Shaping a minibinder for a Tudor domain-containing protein

A tryptophan on a strand, accompanied by a methionine, a tyrosine and a second tryptophan on loops, marks this site on a Tudor domain-containing protein from Strongyloidea. Several lysines add positive charge. All structures and binding effects here are computed predictions, not measurements.

The target, possibly one domain of the protein: MGKVLFEDDWCKITPDHLSIKCYYFPIGKRKKIDSTMIRGVYYVVQDLSDQWYKVKGWGMAITPCWWACDTLRCCHGSSNTYYNVVIDCGEATYKGFTVMNIGEFLRQLKLVAPHALYLNELPF

The starting design, a helical binder of 85 residues: SLEELFQEQRKLHKIAFKEMLKDFDDEDLDKLNDDVLELMAKNAVSDIVSEYKKDFEFTPEDKEDFRRRFARFFRDLVEEHRRNR

The predicted pose of the binder on its target:
Amino acid sequence: MGKVLFEDDWCKITPDHLSIKCYYFPIGKRKKIDSTMIRGVYYVVQDLSDQWYKVKGWGMAITPCWWACDTLRCCHGSSNTYYNVVIDCGEATYKGFTVMNIGEFLRQLKLVAPHALYLNELPF
Amino acid sequence: SLEELFQEQRKLHKIAFKEMLKDFDDEDLDKLNDDVLELMAKNAVSDIVSEYKKDFEFTPEDKEDFRRRFARFFRDLVEEHRRNR
Repeated sequence: MGKVLFEDDWCKITPDHLSIKCYYFPIGKRKKIDSTMIRGVYYVVQDLSDQWYKVKGWGMAITPCWWACDTLRCCHGSSNTYYNVVIDCGEATYKGFTVMNIGEFLRQLKLVAPHALYLNELPF
Repeated sequence: SLEELFQEQRKLHKIAFKEMLKDFDDEDLDKLNDDVLELMAKNAVSDIVSEYKKDFEFTPEDKEDFRRRFARFFRDLVEEHRRNR
């Protein structure tokens, strides 16, 4: 069935789905996205000094984009590189979440959603 | 006007909130208690104030009015969803 191709604290990739953990905060329900419905994958480095990007810790932004919870940021220390990833899957809102190992994430996601547009920028 | 801003923001939040509810089953809906809805309303108001403070002066009374109205609006959306499922 669904072999796990990638998993970190914030997401999981199987052949059929991209699952975003802790998406509907504060209740913490995950969001499952059918891999075939992914239209665009947008990613940018999460930088403490990058003030021109508008991201939230959780919930709705004005774009509209819903941001999954990244509550562990202060517990991980500041030495790691984190990415903000935004998914367009044709729903009313963009889906935003955190990924640490962006290279492996993209490699695995392209195997299950090769049809999607991949850009190192936000769509907004 | 502040009222026009509220109505615009309510429309945006309705879109996201209703999309969330489509993913929720009965157990999930039970977790959307009053405390959670109040937190979501407070967060919505905080974001609006931060975004529009250059265009509007928000008194404490304005913020509380927005918060109360968002919390009620979210409760109404949950009740509507339960009736229609």

The binder's first helix lies against the target's Trp66, Met60 and Tyr24, while its third runs past the target's Pro26, Trp58 and Lys56. Every swap is in the binder, and each mutant is built on and compared with the incumbent, the best design so far.

Problem 1. Is Glu19Ile + Asp23Ala a predicted upgrade? Solution: No, a large downgrade. In helix 1, Glu19 forms a salt bridge with the target's Lys95 and hydrogen bonds to its Thr93 and Ala92 backbone. Asp23 bonds to the target's Tyr24 and pairs with its Lys31. Hydrocarbon side chains can replace neither carboxylate, and the mutant cannot be placed reliably on the target.

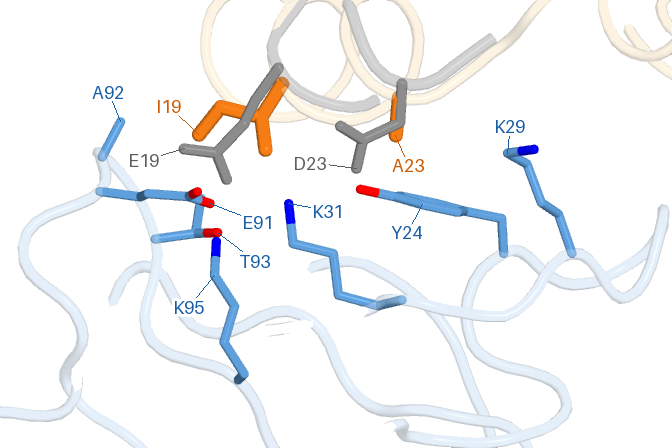
Glu19Ile + Asp23Ala, laid onto the earlier design's pose near target Tyr24, Lys31, Thr93 and Lys95, with old side chains gray, new ones orange and target residues blue. Each close-up shows one of several predicted models, with close polar atoms joined by dashes; the description keeps to bonds found in a majority of the models.

Problem 2. Is Phe24Gln + Asn43Thr likely to strengthen predicted binding? Solution: No, it probably weakens it. The binder's loop residue Phe24 rests against the target's Tyr24, Ile27 and Lys29, which polar glutamine only grazes. In helix 3, threonine loses Asn43's contact with the target's Trp58. Either loss could be responsible.

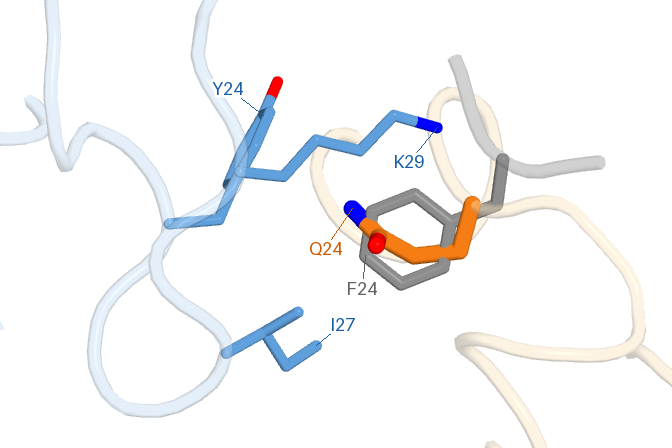
Phe24Gln beside target Tyr24, Ile27 and Lys29.

Problem 3. For modelled binding, is Asp23Ala alone an upgrade or a downgrade? Solution: A downgrade. Alanine cannot keep the hydrogen bond to the target's Tyr24 or the salt bridge to its Lys31, and the pose becomes uncertain. The drop is smaller than in the first mutant, suggesting that Glu19 matters too.

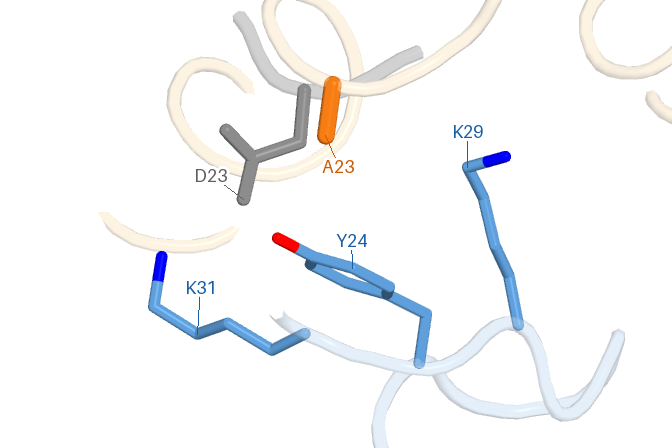
Asp23Ala beside target Tyr24, Lys29 and Lys31.

Problem 4. Could Ile15Gly + Glu19Phe cost the binder some of its grip? Solution: Yes, the predicted grip loosens greatly, and no dependable pose emerges. Ile15 only brushes the target's Ala92, but glycine may destabilize helix 1. Phenylalanine cannot supply Glu19's charge or side-chain hydrogen bonds. The two effects cannot be separated here.

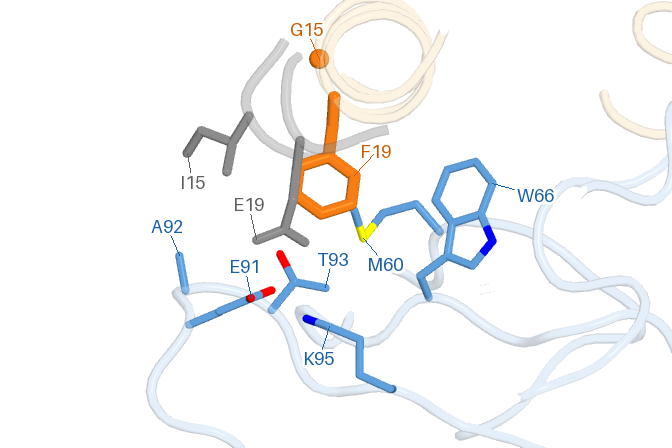
Ile15Gly + Glu19Phe near target Ala92, Thr93 and Lys95.

Problem 5. Should Glu19Asp count as a gain-of-binding mutant? Solution: No, it is predicted to lose binding, and its placement is uncertain. Aspartate keeps the charge but is one carbon shorter. Glutamate's reach probably helps it engage the target's Ala92, Thr93 and Lys95 together.

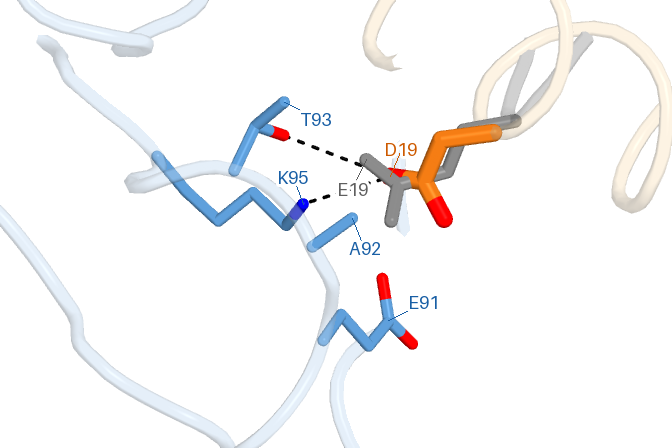
Glu19Asp beside target Glu91, Ala92, Thr93 and Lys95.

Problem 6. Is Met40Tyr an upgrade? Solution: Yes, a predicted upgrade. From helix 3, methionine only skims the target's Pro26, Trp58 and Trp66. Tyrosine packs against the target's Phe25, Pro26 and Trp58 and hydrogen bonds to the Phe25 backbone. A ring with a polar tip seems to suit this aromatic patch. The mutant becomes the incumbent.

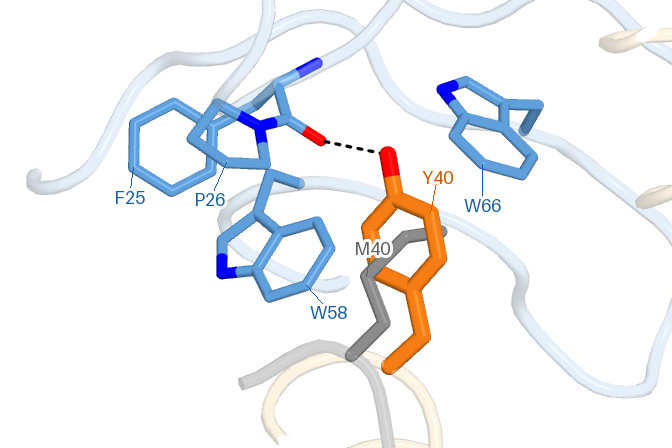
Met40Tyr among target Phe25, Pro26, Trp58 and Trp66.

Problem 7. Is Leu39Val + Asn43Lys likely to strengthen binding? Solution: No, the prediction is about neutral. Valine keeps leucine's contacts with the target's Pro26 and Trp58. Lysine gives up Asn43's hydrogen bond to the target's Lys56 but makes one to its Trp58 backbone, plausibly an even trade. Neither swap is kept.

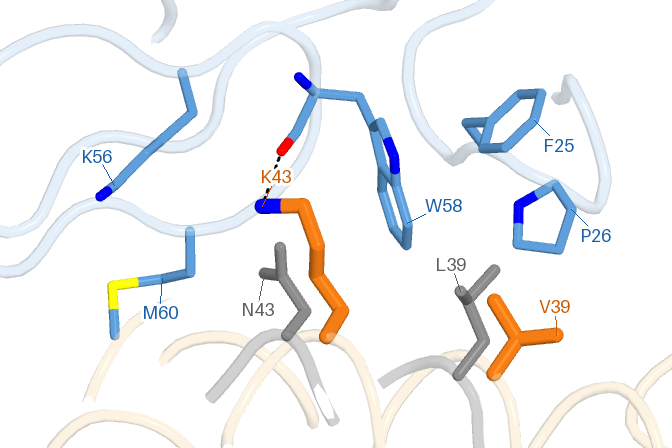
Leu39Val + Asn43Lys near target Pro26, Lys56 and Trp58.

Problem 8. Is Leu12Tyr + Glu19Ile + Phe24Tyr an upgrade or a downgrade for predicted binding? Solution: A large downgrade, with no trustworthy pose. Leu12 lightly touches the target's Met60 and Ile62, and Phe24 leans on its Tyr24, Ile27 and Lys29. Tyrosine might fit poorly in either place, but the renewed loss of Glu19's polar bonds is the likeliest suspect.

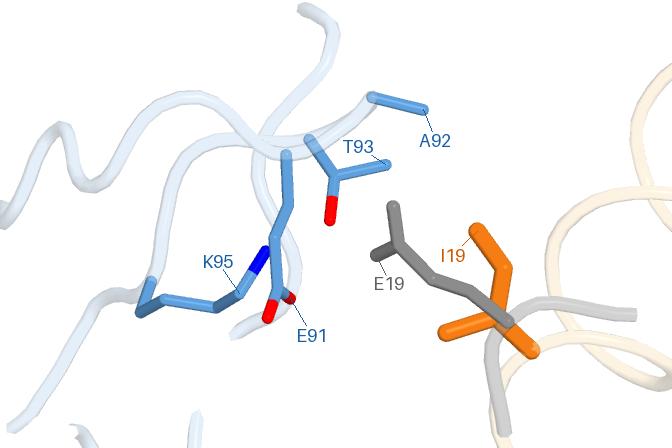
Glu19Ile beside target Glu91, Ala92, Thr93 and Lys95.

Problem 9. Could Ala16Gly + Arg82Lys cost the binder some grip? Solution: No, the modelled grip tightens. Ala16 packs against the target's Met60 and Trp66, which glycine scarcely touches, yet the binder's Leu12 now settles onto the target's Met60, Ile62 and Thr63. Removing a methyl group may let helix 1 sit closer. Position 82, in helix 4, makes no lasting target contact either way, though its contribution is not tested separately. Both swaps enter the incumbent.

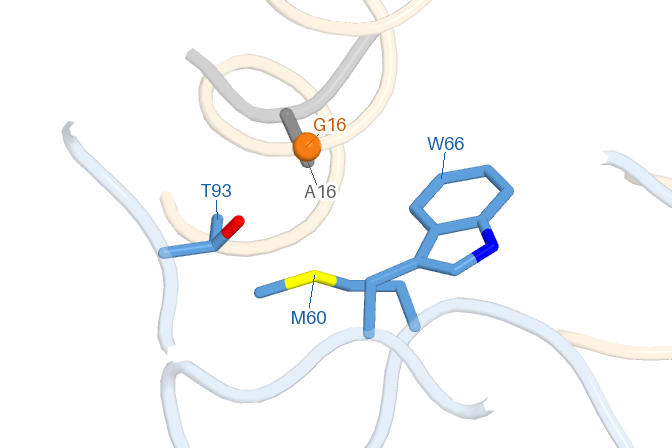
Ala16Gly facing target Met60, Trp66 and Thr93.

Problem 10. Should Leu32Ile be considered a gain-of-binding mutant? Solution: No, computed binding is essentially unchanged. Both hydrophobic isomers just graze the target's Ile27 from a binder loop, so their shape probably matters little. Leucine stays.

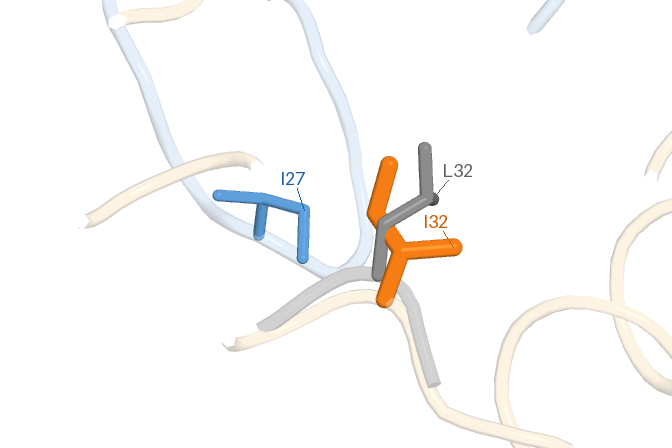
Leu32Ile beside target Ile27.

Problem 11. Is Gly16Asp an upgrade? Solution: No, a large predicted downgrade. Aspartate presses against the target's Met60, Trp66 and Thr93, while the binder's Leu12 loses its packing on the target's Met60, Ile62 and Thr63. The side chain probably props the helix away and puts a charge in greasy surroundings.

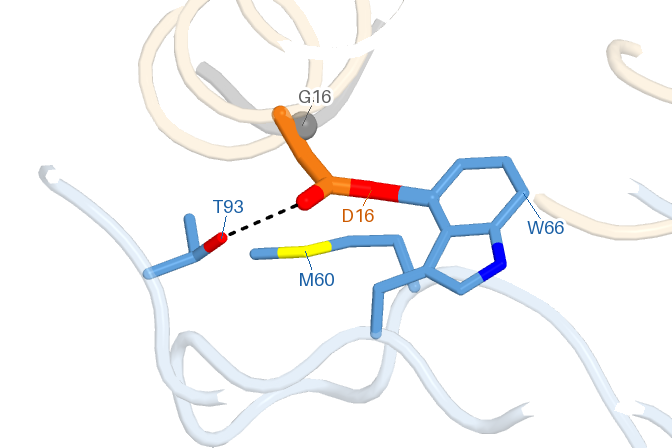
Gly16Asp facing target Met60, Trp66 and Thr93.

Problem 12. Is Gln9Asn + Ile15Val + Met20Phe likely to strengthen binding? Solution: No, it is predicted to weaken it greatly. In helix 1, position 9 still only brushes the target's Ile62, and valine weakens the packing Ile15 now makes on its Ala92. Phenylalanine meets the target's Tyr24 and Trp66, as methionine does, but the binder's Leu12, Glu19 and Tyr40 each lose some packing. A rigid ring may shift the fit, although no swap is isolated.

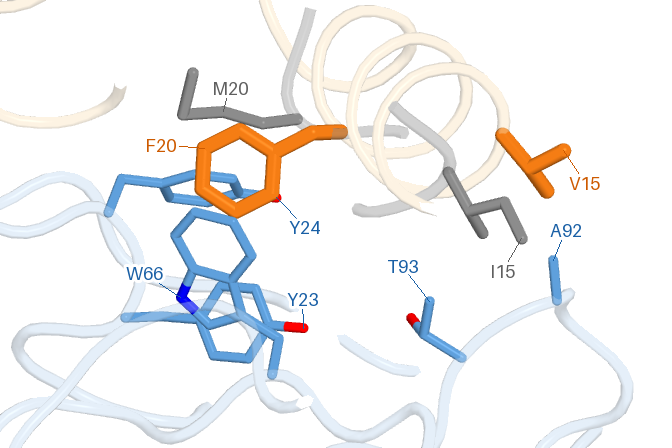
Met20Phe + Ile15Val near target Tyr24, Trp66 and Ala92.

Problem 13. For predicted binding, is Leu2Lys an upgrade or a downgrade? Solution: Neither; a sideways move. At the start of helix 1, neither side chain keeps contact with the target, which probably explains why the added charge counts for little. The incumbent stands.

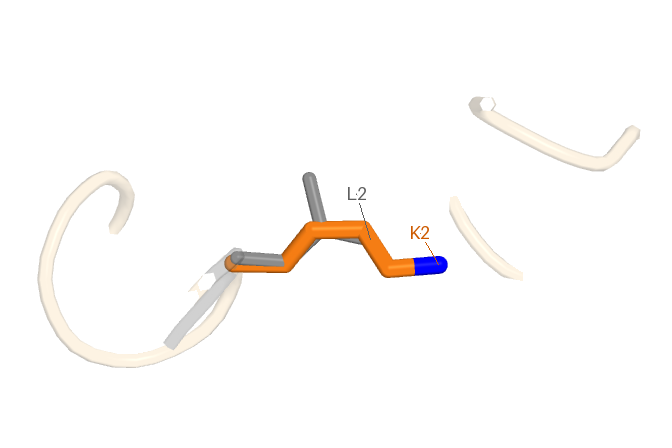
Leu2Lys, with no target residue close enough to be drawn.

Problem 14. Could Gly16Ala + Val36Thr cost the binder some grip? Solution: Yes, the predicted grip loosens sharply. Alanine returns to the target's Met60 and Trp66, and the binder's Leu12 loses contact with the target's Met60, Thr63 and Pro64. In helix 3, threonine still meets the target's Pro26, as valine does, but brings a hydroxyl to a nonpolar contact. Earlier incumbents tolerate Ala16, so Thr36 may well share the blame.

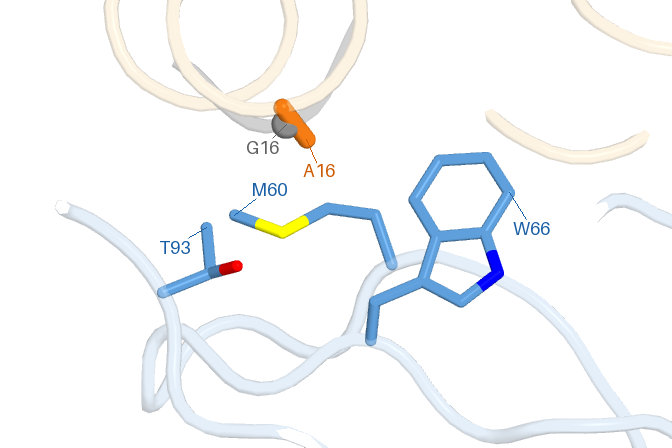
Gly16Ala facing target Met60, Trp66 and Thr93.

Problem 15. Should Gly16Ile + Glu19Asp + Asp47Glu count as a gain-of-binding mutant? Solution: No, it loses predicted binding. Isoleucine packs broadly around the target's Met60 and Trp66, but the binder's Leu12 again loses contacts. Asp19 keeps the bonds to the target's Thr93 and Lys95 while missing its Ala92 backbone. Glu47, in helix 3, retains the salt bridge to the target's Lys56 and adds a hydrogen bond to its Ile62 backbone. The changes at 16 and 19 probably outweigh these new contacts.

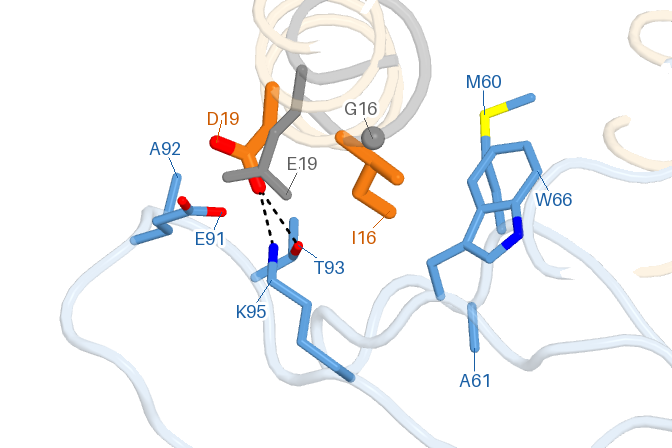
Glu19Asp + Gly16Ile near target Met60, Trp66, Ala92, Thr93 and Lys95.

Problem 16. Is the reversal Tyr40Met a predicted upgrade? Solution: No, more of a sidegrade. Methionine loses the packing and hydrogen bond with the target's Phe25, but now sits properly against its Pro26 and Trp58. That may suffice in this background, so tyrosine's earlier advantage seems to depend on context. Tyr40 stays.

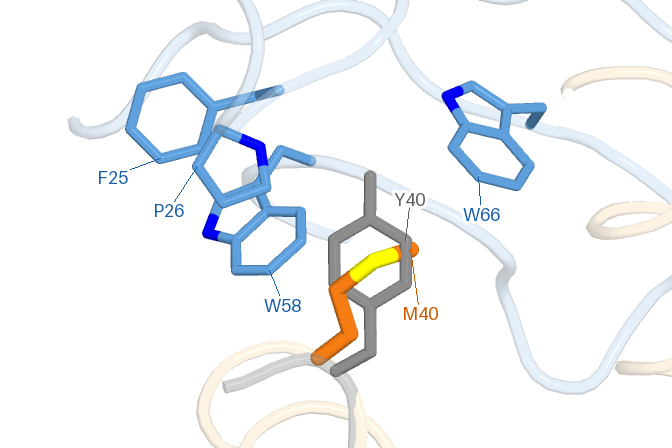
Tyr40Met among target Phe25, Pro26, Trp58 and Trp66.

Problem 17. Is Glu8Lys + Gln9Leu + Asn43Asp likely to strengthen binding? Solution: Yes, the prediction improves. In helix 1, position 8 has no stable target contact, and position 9 still only grazes the target's Ile62. Asp43 keeps asparagine's packing on the target's Trp58 and adds a salt bridge to its Lys56. That bridge is the most plausible source of the gain, which comes despite reduced packing by the binder's Leu12, but it is not isolated. All three swaps are kept.

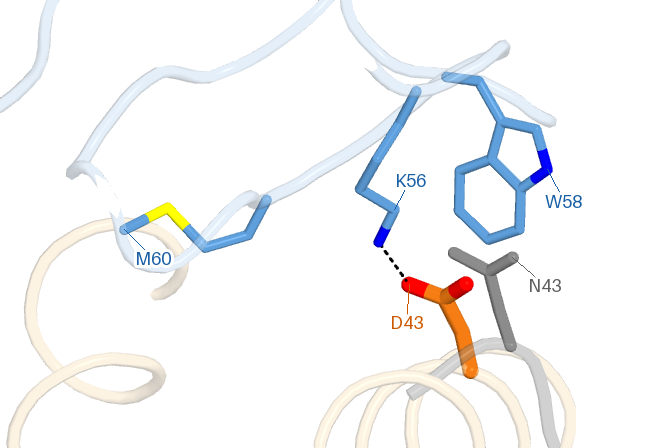
Asn43Asp beside target Lys56, Trp58 and Met60.

This last mutant is the best overall. It carries Glu8Lys + Gln9Leu + Ala16Gly + Met40Tyr + Asn43Asp + Arg82Lys, has a confidently modelled interface, and is predicted to bind far better than the start.

Its sequence: SLEELFQKLRKLHKIGFKEMLKDFDDEDLDKLNDDVLELYAKDAVSDIVSEYKKDFEFTPEDKEDFRRRFARFFRDLVEEHKRNR

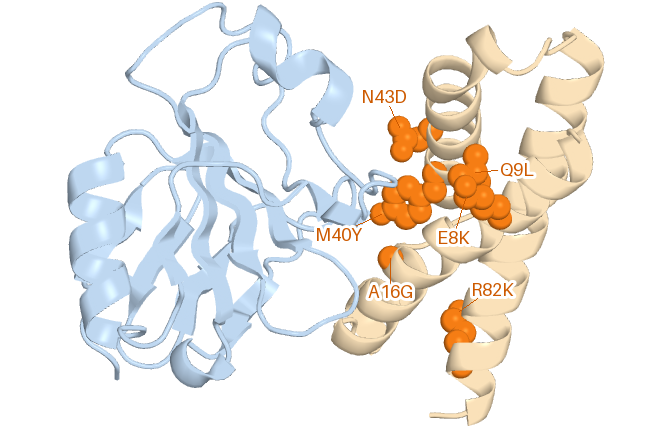
The final complex, with the target pale blue, the binder pale orange and the side chains that differ from the start as orange spheres.

What does this target want from a binder? The predictions favor carboxylates facing its lysines. The binder's Glu19 reaches the target's Lys95 and Ala92–Thr93 loop, and Asp23 serves the target's Tyr24 and Lys31; these two have the clearest support. The binder's Asp43 and Asp47 pair with the target's Lys56, although lysine at 43 is tolerated in one mutant.

They also favor glycine at binder position 16, opposite the target's Met60 and Trp66, with Met20 and Phe24 packing around the target's Tyr24. Along helix 3, Val36 and Leu39 provide nonpolar cover for the target's Pro26, while tyrosine at 40, or methionine in the later background, meets its Pro26 and Trp58.

The predictions argue against shortening Glu19, removing the charge at 19 or 23, and placing aspartate at 16. Bulk at 16, a ring at 20, glutamine at 24 and threonine at 36 also deserve caution, though each appears only alongside other swaps.